# Reshaping a nanobody against a Halapricum BsuPI domain

A tryptophan on a β-strand is the landmark of this site on the intracellular proteinase inhibitor BsuPI domain-containing protein from Halapricum. Its broad ring lies among charged side chains, with loops nearby offering polar groups and a greasy methionine.

The target sequence: MATRRSRDMTLDCTLSVEQADGELSITLTATNTGSEPVELTFSDGQTIEAVAEHGSQEIWRYSEGRMFTQALRTERLAPDERLVESVTWSQPPAGGYDVRAWLCANGVDCGATAAVSP

The starting nanobody: QVQLVESGGGLVQAGGSLRLSCTASGYPFSIASMAWYRQAPGKERELVAAISSSGITNYADSVKGRFTISRDNTKNTVSLQMDSLKPEDTAVYYCNAKYDLPELFKRLNFWGQGTQVTVSS

This is the structural model for those sequences.
């Protein structure tokens, strides 16, 4: 079960991590728990960011070395609708880490953490 | 207060060069990712080039080999050197900063107001 951190009053974000074949699959699920539609504005094609921390030090970041070419876009979540996005950490070094992920929507507080031991 | 101020746009003939500059203030420049986007009339805004806080660069295929993004953390500037310009490069160019607050599970995006680049044939 992923640990939930602070979020928008109408959004709930949860995180799951699956390990297989030398990779970690990191999935963030954002759910509109409110009664009104939520609009999420993204500056490019990156929907979520994910980092891995050893202690307090960031040792991996999903976006590092990647290019997101899609232009400014808006996603609309109706009440109870979910946005689900996964990213992969390939060949993580063995060890204990905290994975932290969040929506890249501008100004939106929605994300979670999970402890992992690849 | 965050401000991104672009400069260096203008009119240039095809094959020519321009250098865009973006001066940033109001946030910790050295830990933000910086980028240049562009938007031509009737088209969506598109990424041109990006540079991470660690200096990793990425370019759209249409500009590889002609454009170079760089940053100077002592002057809080990001620059885009544009060589071998084509009429297809005509657009408003926007400076962008992505500033993450991971403890708050939040990303902030900051944009400049844009600078016009016009390439005549």

Every structure here, and every gain, loss or lack of change, is computed rather than measured. Numbering runs sequentially along each chain and follows no antibody scheme.

The binder's CDR3 loop meets that tryptophan, target Trp102, with Asp100, Pro102 and Phe105. Binder Lys98, Lys106 and Arg107 pair with target Asp44, Asp109 and Glu49 respectively, while CDR2 lies against target Glu64 and Met67. All changes are to the binder, and each variant is built on, and compared with, the best design so far.

## Asn58→Thr, Lys106→Leu and Asn109→Lys

With Thr58 in CDR2 and Leu106 and Lys109 in CDR3, predicted binding is far weaker. Thr58 still touches target Met67, but Leu106 gives up the salt bridge to target Asp109. Lys109 loses the hydrogen bonds to target Ser43 and Asn106 and pairs with target Asp44, which parts from binder Lys98 and Tyr37. No single change can be blamed from this variant alone.

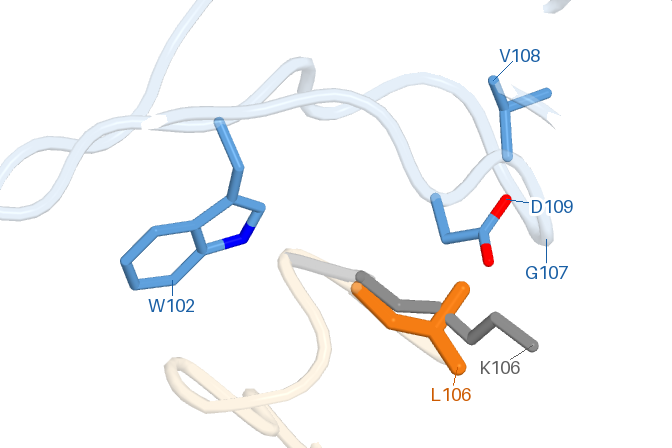
Lys106→Leu beside target Gly107, Val108 and Asp109, with the old side chain gray, the new one orange and target residues blue. Only one of the repeated predictions is pictured each time, with dashes for its possible hydrogen bonds; a bond that most other predictions lack is treated as absent in the text.

## Asn109→Ser

Serine at 109 gives higher predicted affinity and is carried forward. Like asparagine, it hydrogen-bonds to target Ser43 and, through the backbone, to target Asn106. Elsewhere, binder Lys98 settles against target Asp44, binder Asp100 gains a hydrogen bond to target Trp102, and framework Arg45 reaches target Leu72, although framework Tyr37 loses its bond to Asp44. The smaller side chain may let the surfaces seat more closely.

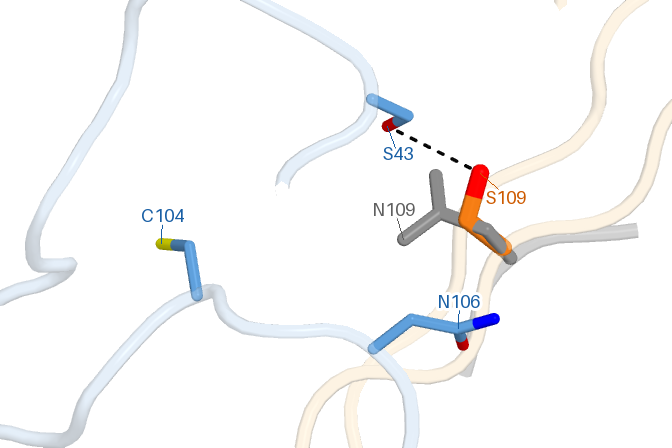
Asn109→Ser with target Ser43, Cys104 and Asn106.

## Lys98→Arg, Arg107→Gln and Ser109→Asp

These three CDR3 changes make predicted binding far weaker, and no reliable bound arrangement emerges. Glutamine cannot reproduce the salt bridge from Arg107 to target Glu49, and aspartate at 109 would bring negative charge near target Asp44. Both are plausible causes, but neither can be separated from the change at 98.

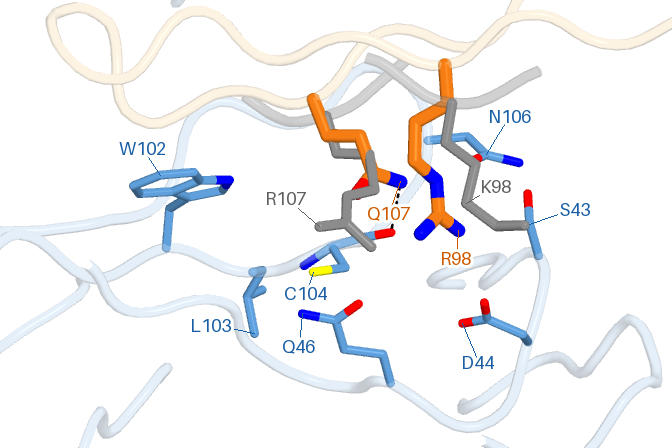
Arg107→Gln and Lys98→Arg with target Asp44, Gln46 and Cys104.

## Ser52→Thr, Asn58→Thr and Lys106→Leu

Threonines at 52 and 58 with leucine at 106 leave predicted affinity about the same, and the variant is not kept. Thr52 loses a faint contact with target Glu64, and Thr58 only grazes target Arg66 and Met67. Leu106 stays against target Gly107 and Val108 without the salt bridge to Asp109, so that bridge appears dispensable. This also casts suspicion on Lys109 in the first variant, though the backgrounds differ.

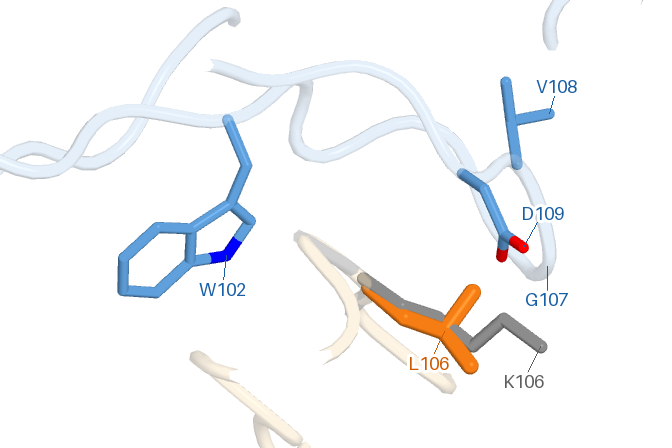
Lys106→Leu near target Trp102, Gly107, Val108 and Asp109.

## Asp100→Val

Predicted affinity is much lower with valine at 100 in CDR3. The aspartate forms a salt bridge with target Arg61 and a hydrogen bond with target Trp102, despite sitting near the like charge of target Glu49. Valine touches the same residues but makes neither bond. The binder shifts, and its framework loses contacts with target Ala71 and Leu72. The polar bonds seem to be worth more than relief from the repulsion.

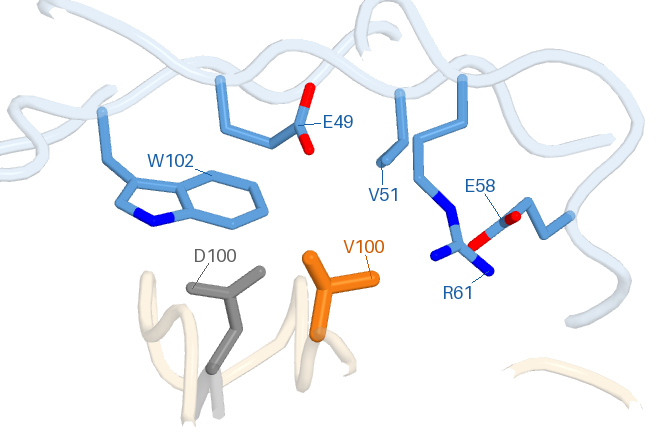
Asp100→Val among target Glu49, Arg61 and Trp102.

## Leu104→Ile

Swapping leucine for isoleucine at 104 makes no real difference to predicted binding, so leucine stays. Either side chain merely brushes target Asp109, which probably explains why moving the branch point matters so little at this CDR3 position.

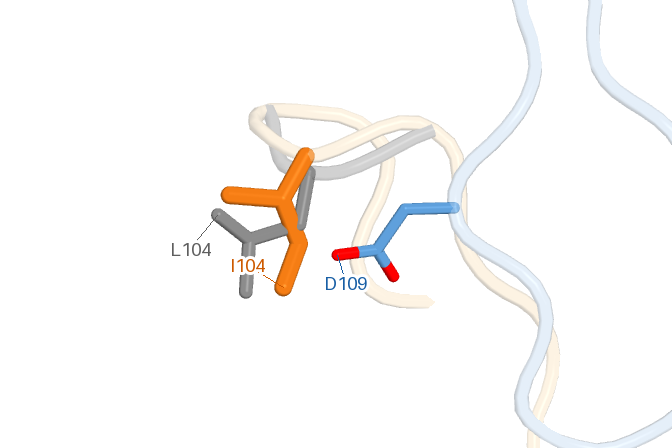
Leu104→Ile beside target Asp109.

## Asn58→Ile, Arg107→Tyr and Ser109→Phe

The variant with Ile58, Tyr107 and Phe109 has weaker predicted binding. Ile58 spreads over target Gly65 to Met67, and Phe109 covers target Thr41 to Ser43 at the cost of the hydrogen bond to Ser43. Tyr107 keeps the contact with target Cys104 and the backbone bond to target Gly107, but loses arginine's links to target Gln46 and Glu49. The added packing apparently fails to repay the lost polar bonds.

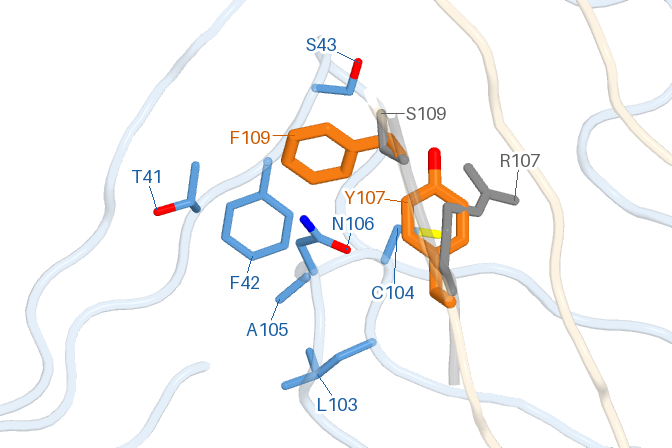
Arg107→Tyr and Ser109→Phe with target Thr41, Phe42, Ser43, Cys104 and Asn106.

## Lys106→Trp

Tryptophan at 106 makes predicted binding much weaker. It rests on target Gly107 and Val108 and hydrogen-bonds to the Gly107 backbone, while the salt bridge to target Asp109 disappears. Binder Asp100 also loses its hydrogen bond to target Trp102, and binder Phe105 loses some packing. Since the variant with leucine here and threonines in CDR2 manages without the salt bridge, the bulk of the ring is the likelier problem.

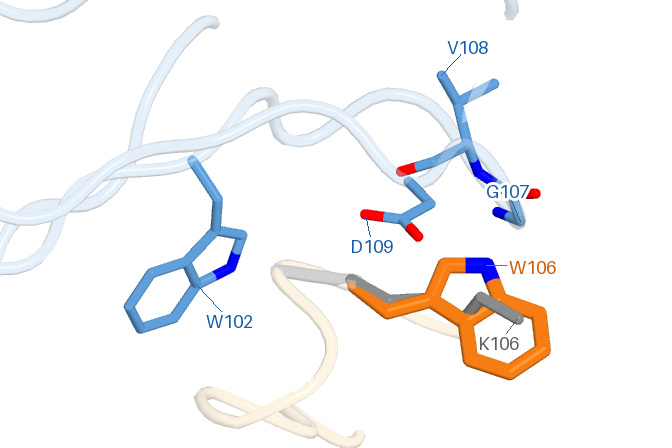
Lys106→Trp near target Trp102, Gly107, Val108 and Asp109.

## Lys98→Asn, Leu108→Ile and Ser109→Thr

Together, Asn98, Ile108 and Thr109 give far lower predicted affinity. The short, neutral asparagine loses lysine's salt bridge to target Asp44. Thr109 keeps the backbone bond to target Asn106 but not the bond to target Ser43, and position 108 stays marginal. The losses at Ser43 and Asp44 are the likely cause, though their shares are unknown.

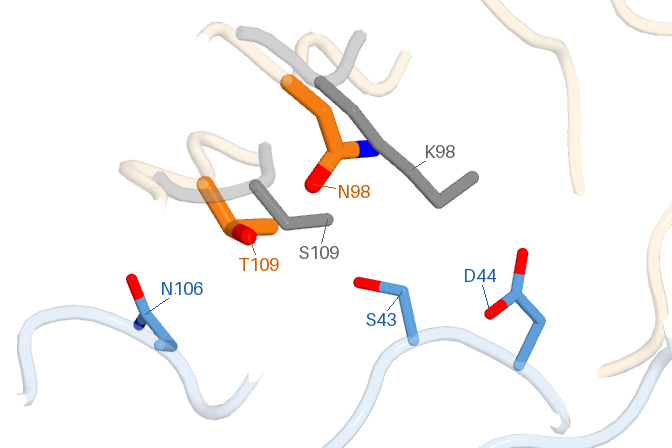
Ser109→Thr and Lys98→Asn with target Ser43, Asp44 and Asn106.

## Phe105→Tyr

Predicted affinity is essentially unchanged with tyrosine at 105, and phenylalanine is retained. Both rings lie across target Arg100, Trp102 and Cys110 to Ala112, with a backbone hydrogen bond to Cys110. Tyrosine turns the packing against target Thr113 into a hydrogen bond, which may only offset the cost of taking its hydroxyl out of water.

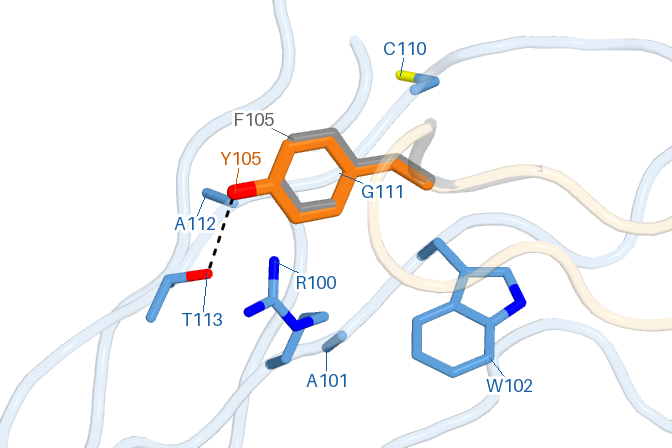
Phe105→Tyr with target Arg100, Trp102, Cys110 and Thr113.

## Ile56→Leu, Phe105→Trp and Arg107→Met

Combining Leu56, Trp105 and Met107 gives far weaker predicted binding. The binder cannot be placed with confidence, so the new contacts are unknown. Methionine lacks the charge that Arg107 offers target Glu49, and tryptophan may be too large for the place of Phe105. The change at 56, beside target Glu64, could also contribute.

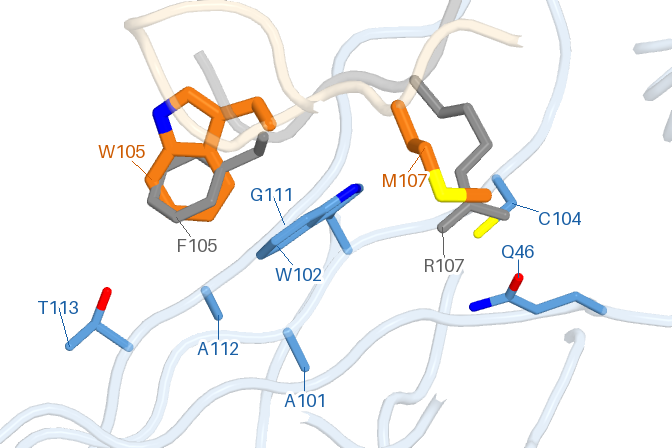
Phe105→Trp and Arg107→Met with target Gln46, Trp102, Cys104 and Thr113.

## Ser52→Lys, Ile56→Arg and Lys106→Ile

With Lys52, Arg56 and Ile106, predicted binding is stronger, and this becomes the best design so far. Where serine hardly reaches target Glu64, Lys52 lies against it and hydrogen-bonds to the backbone of target Arg66. Arg56 touches target Glu64 and Gly65. Ile106 retains contact with target Gly107 but no salt bridge. Positive charge in CDR2 plausibly suits the acidic Glu64, although no change is tested alone.

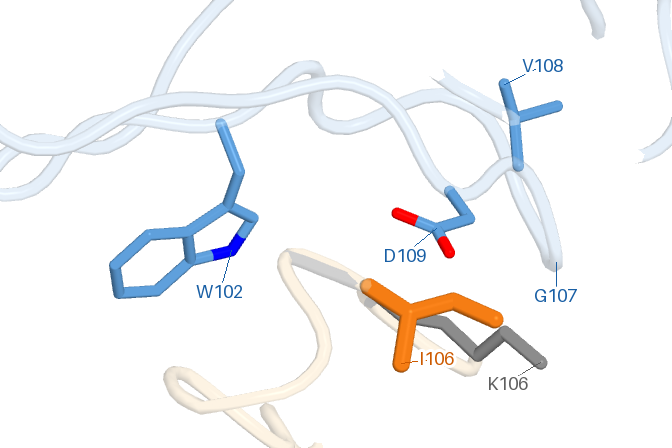
Lys106→Ile beside target Gly107, Val108 and Asp109.

## Ser54→Thr

Threonine at 54 in CDR2 leaves predicted binding about level and is not adopted. Serine's hydrogen bond to target Glu64 is lost, while binder Arg56 moves from packing against that glutamate to a salt bridge with it. One interaction may compensate for the other.

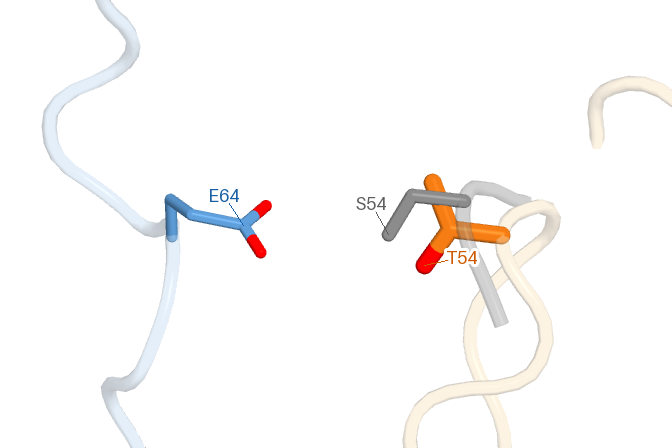
Ser54→Thr beside target Glu64.

## Phe105→Asn

Asparagine at 105 gives much lower predicted affinity, with no dependable model of the complex. The phenyl ring covers target Arg100, Trp102, Gly111 and Ala112, a surface that a small polar amide is unlikely to fill. Taken with the tolerance for tyrosine, this suggests that the ring is an anchor.

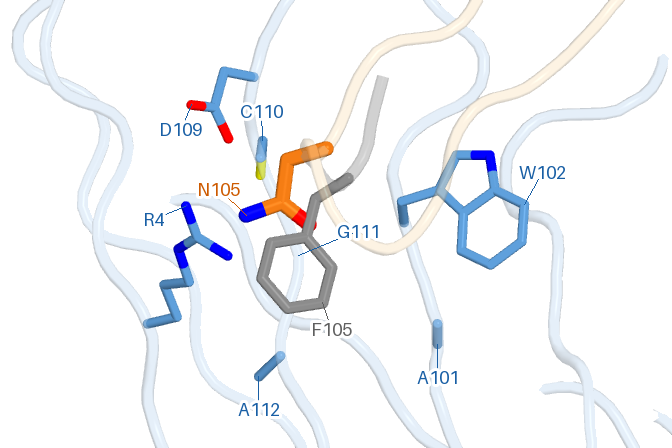
Phe105→Asn laid onto the earlier design's pose, with target Trp102, Cys110, Gly111 and Ala112.

## Asn58→Phe

Predicted affinity is higher with phenylalanine at 58, and the change is kept. Asparagine touches target Met67, whereas the ring extends along target Gly65, Arg66 and Met67. Binder Lys52 gains a hydrogen bond to the backbone of target Ser63, while binder Arg56 loses its packing. A flat, nonpolar face probably suits the methionine and the neighbouring loop backbone.

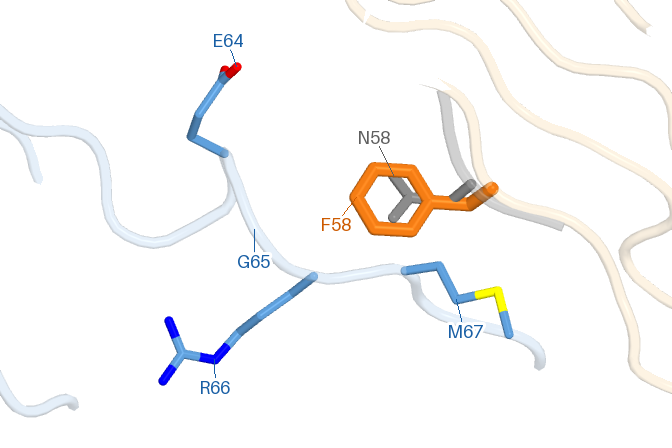
Asn58→Phe with target Glu64, Gly65, Arg66 and Met67.

## Arg107→Asn

Replacing Arg107 with asparagine makes predicted binding far weaker and leaves the binder's placement uncertain. Arginine lies along target Cys104 and reaches both target Gln46 and Glu49. Asparagine is uncharged and probably too short to do the same. Here the cost of replacing the arginine appears with no other change to share it.

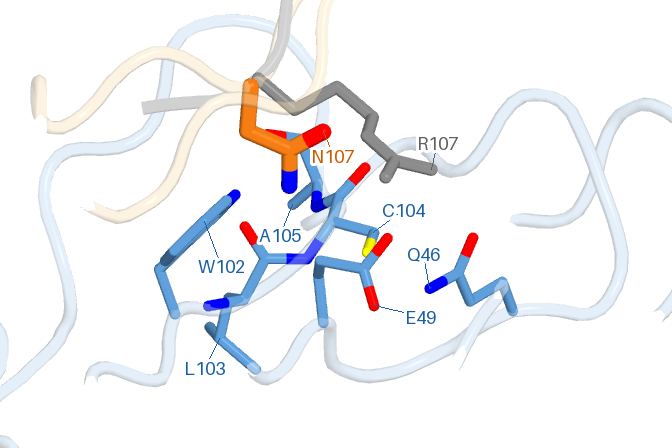
Arg107→Asn overlaid on the earlier design's pose, with target Gln46, Glu49 and Cys104.

## Ile106→Trp

Tryptophan in place of Ile106 gives far lower predicted affinity. Isoleucine touches target Gly107 and Asp109 in the best design so far, but tryptophan keeps only Asp109, and binder Lys52 loses its bond to the backbone of target Arg66. These modest differences do not fully explain so large a drop. With no salt bridge to lose this time, size is again the suspect.

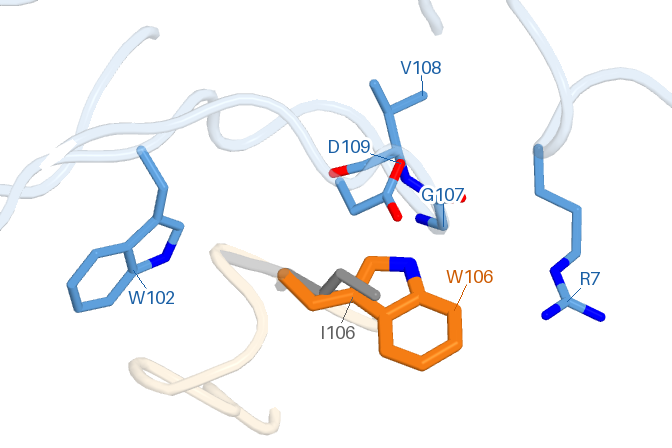
Ile106→Trp near target Trp102, Gly107, Val108 and Asp109.

## Glu103→His, Arg107→Asp and Leu108→Phe

Predicted binding is much weaker with His103, Asp107 and Phe108, and no trustworthy pose is found. Binder Glu103 and Leu108 only skim the target, so suspicion falls mainly on position 107, where aspartate would face the like charge of target Glu49. Effects from the other two changes cannot be excluded.

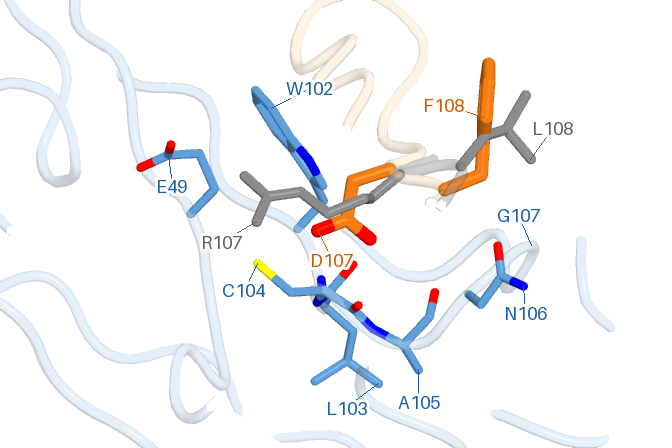
Arg107→Asp and Leu108→Phe placed on the earlier design's pose, with target Glu49, Cys104, Asn106 and Gly107.

## The resulting design and what the target wants

The best design overall carries Ser52→Lys, Ile56→Arg, Asn58→Phe, Lys106→Ile and Asn109→Ser. Its predicted binding is far stronger than that of the starting nanobody, and its interface is modelled with confidence.

Its sequence: QVQLVESGGGLVQAGGSLRLSCTASGYPFSIASMAWYRQAPGKERELVAAIKSSGRTFYADSVKGRFTISRDNTKNTVSLQMDSLKPEDTAVYYCNAKYDLPELFIRLSFWGQGTQVTVSS

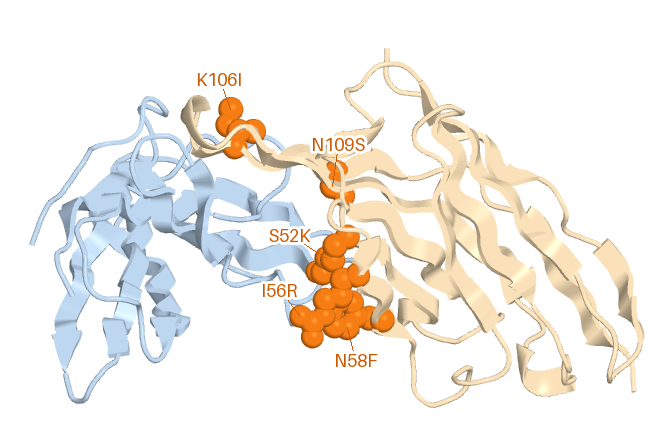
The whole final complex, with the target pale blue, the binder pale orange and side chains that differ from the start as orange spheres.

The predictions favor a CDR3 built around three residues. Position 105 needs a ring like phenylalanine or tyrosine beside target Trp102, position 100 an aspartate for target Arg61 and Trp102, and position 107 an arginine for target Gln46 and Glu49. Near target Ser43 and Asp44, they favor a small serine at binder position 109 and probably lysine at 98, which is only ever changed in combination.

In CDR2, the predictions favor phenylalanine at 58 against target Gly65 to Met67. Lysine at 52 and arginine at 56 help as a set with isoleucine at 106, though Arg56 makes no steady contact in the final model. Framework Tyr37, Arg45, Leu47 and Trp111 complete the interface, mainly along the target loop from Met67 to Leu72.

The changes to avoid, on these predictions, are tryptophan at 106, a small polar residue at 105, a nonpolar replacement such as valine at 100, and loss of the long, positive side chain at 107.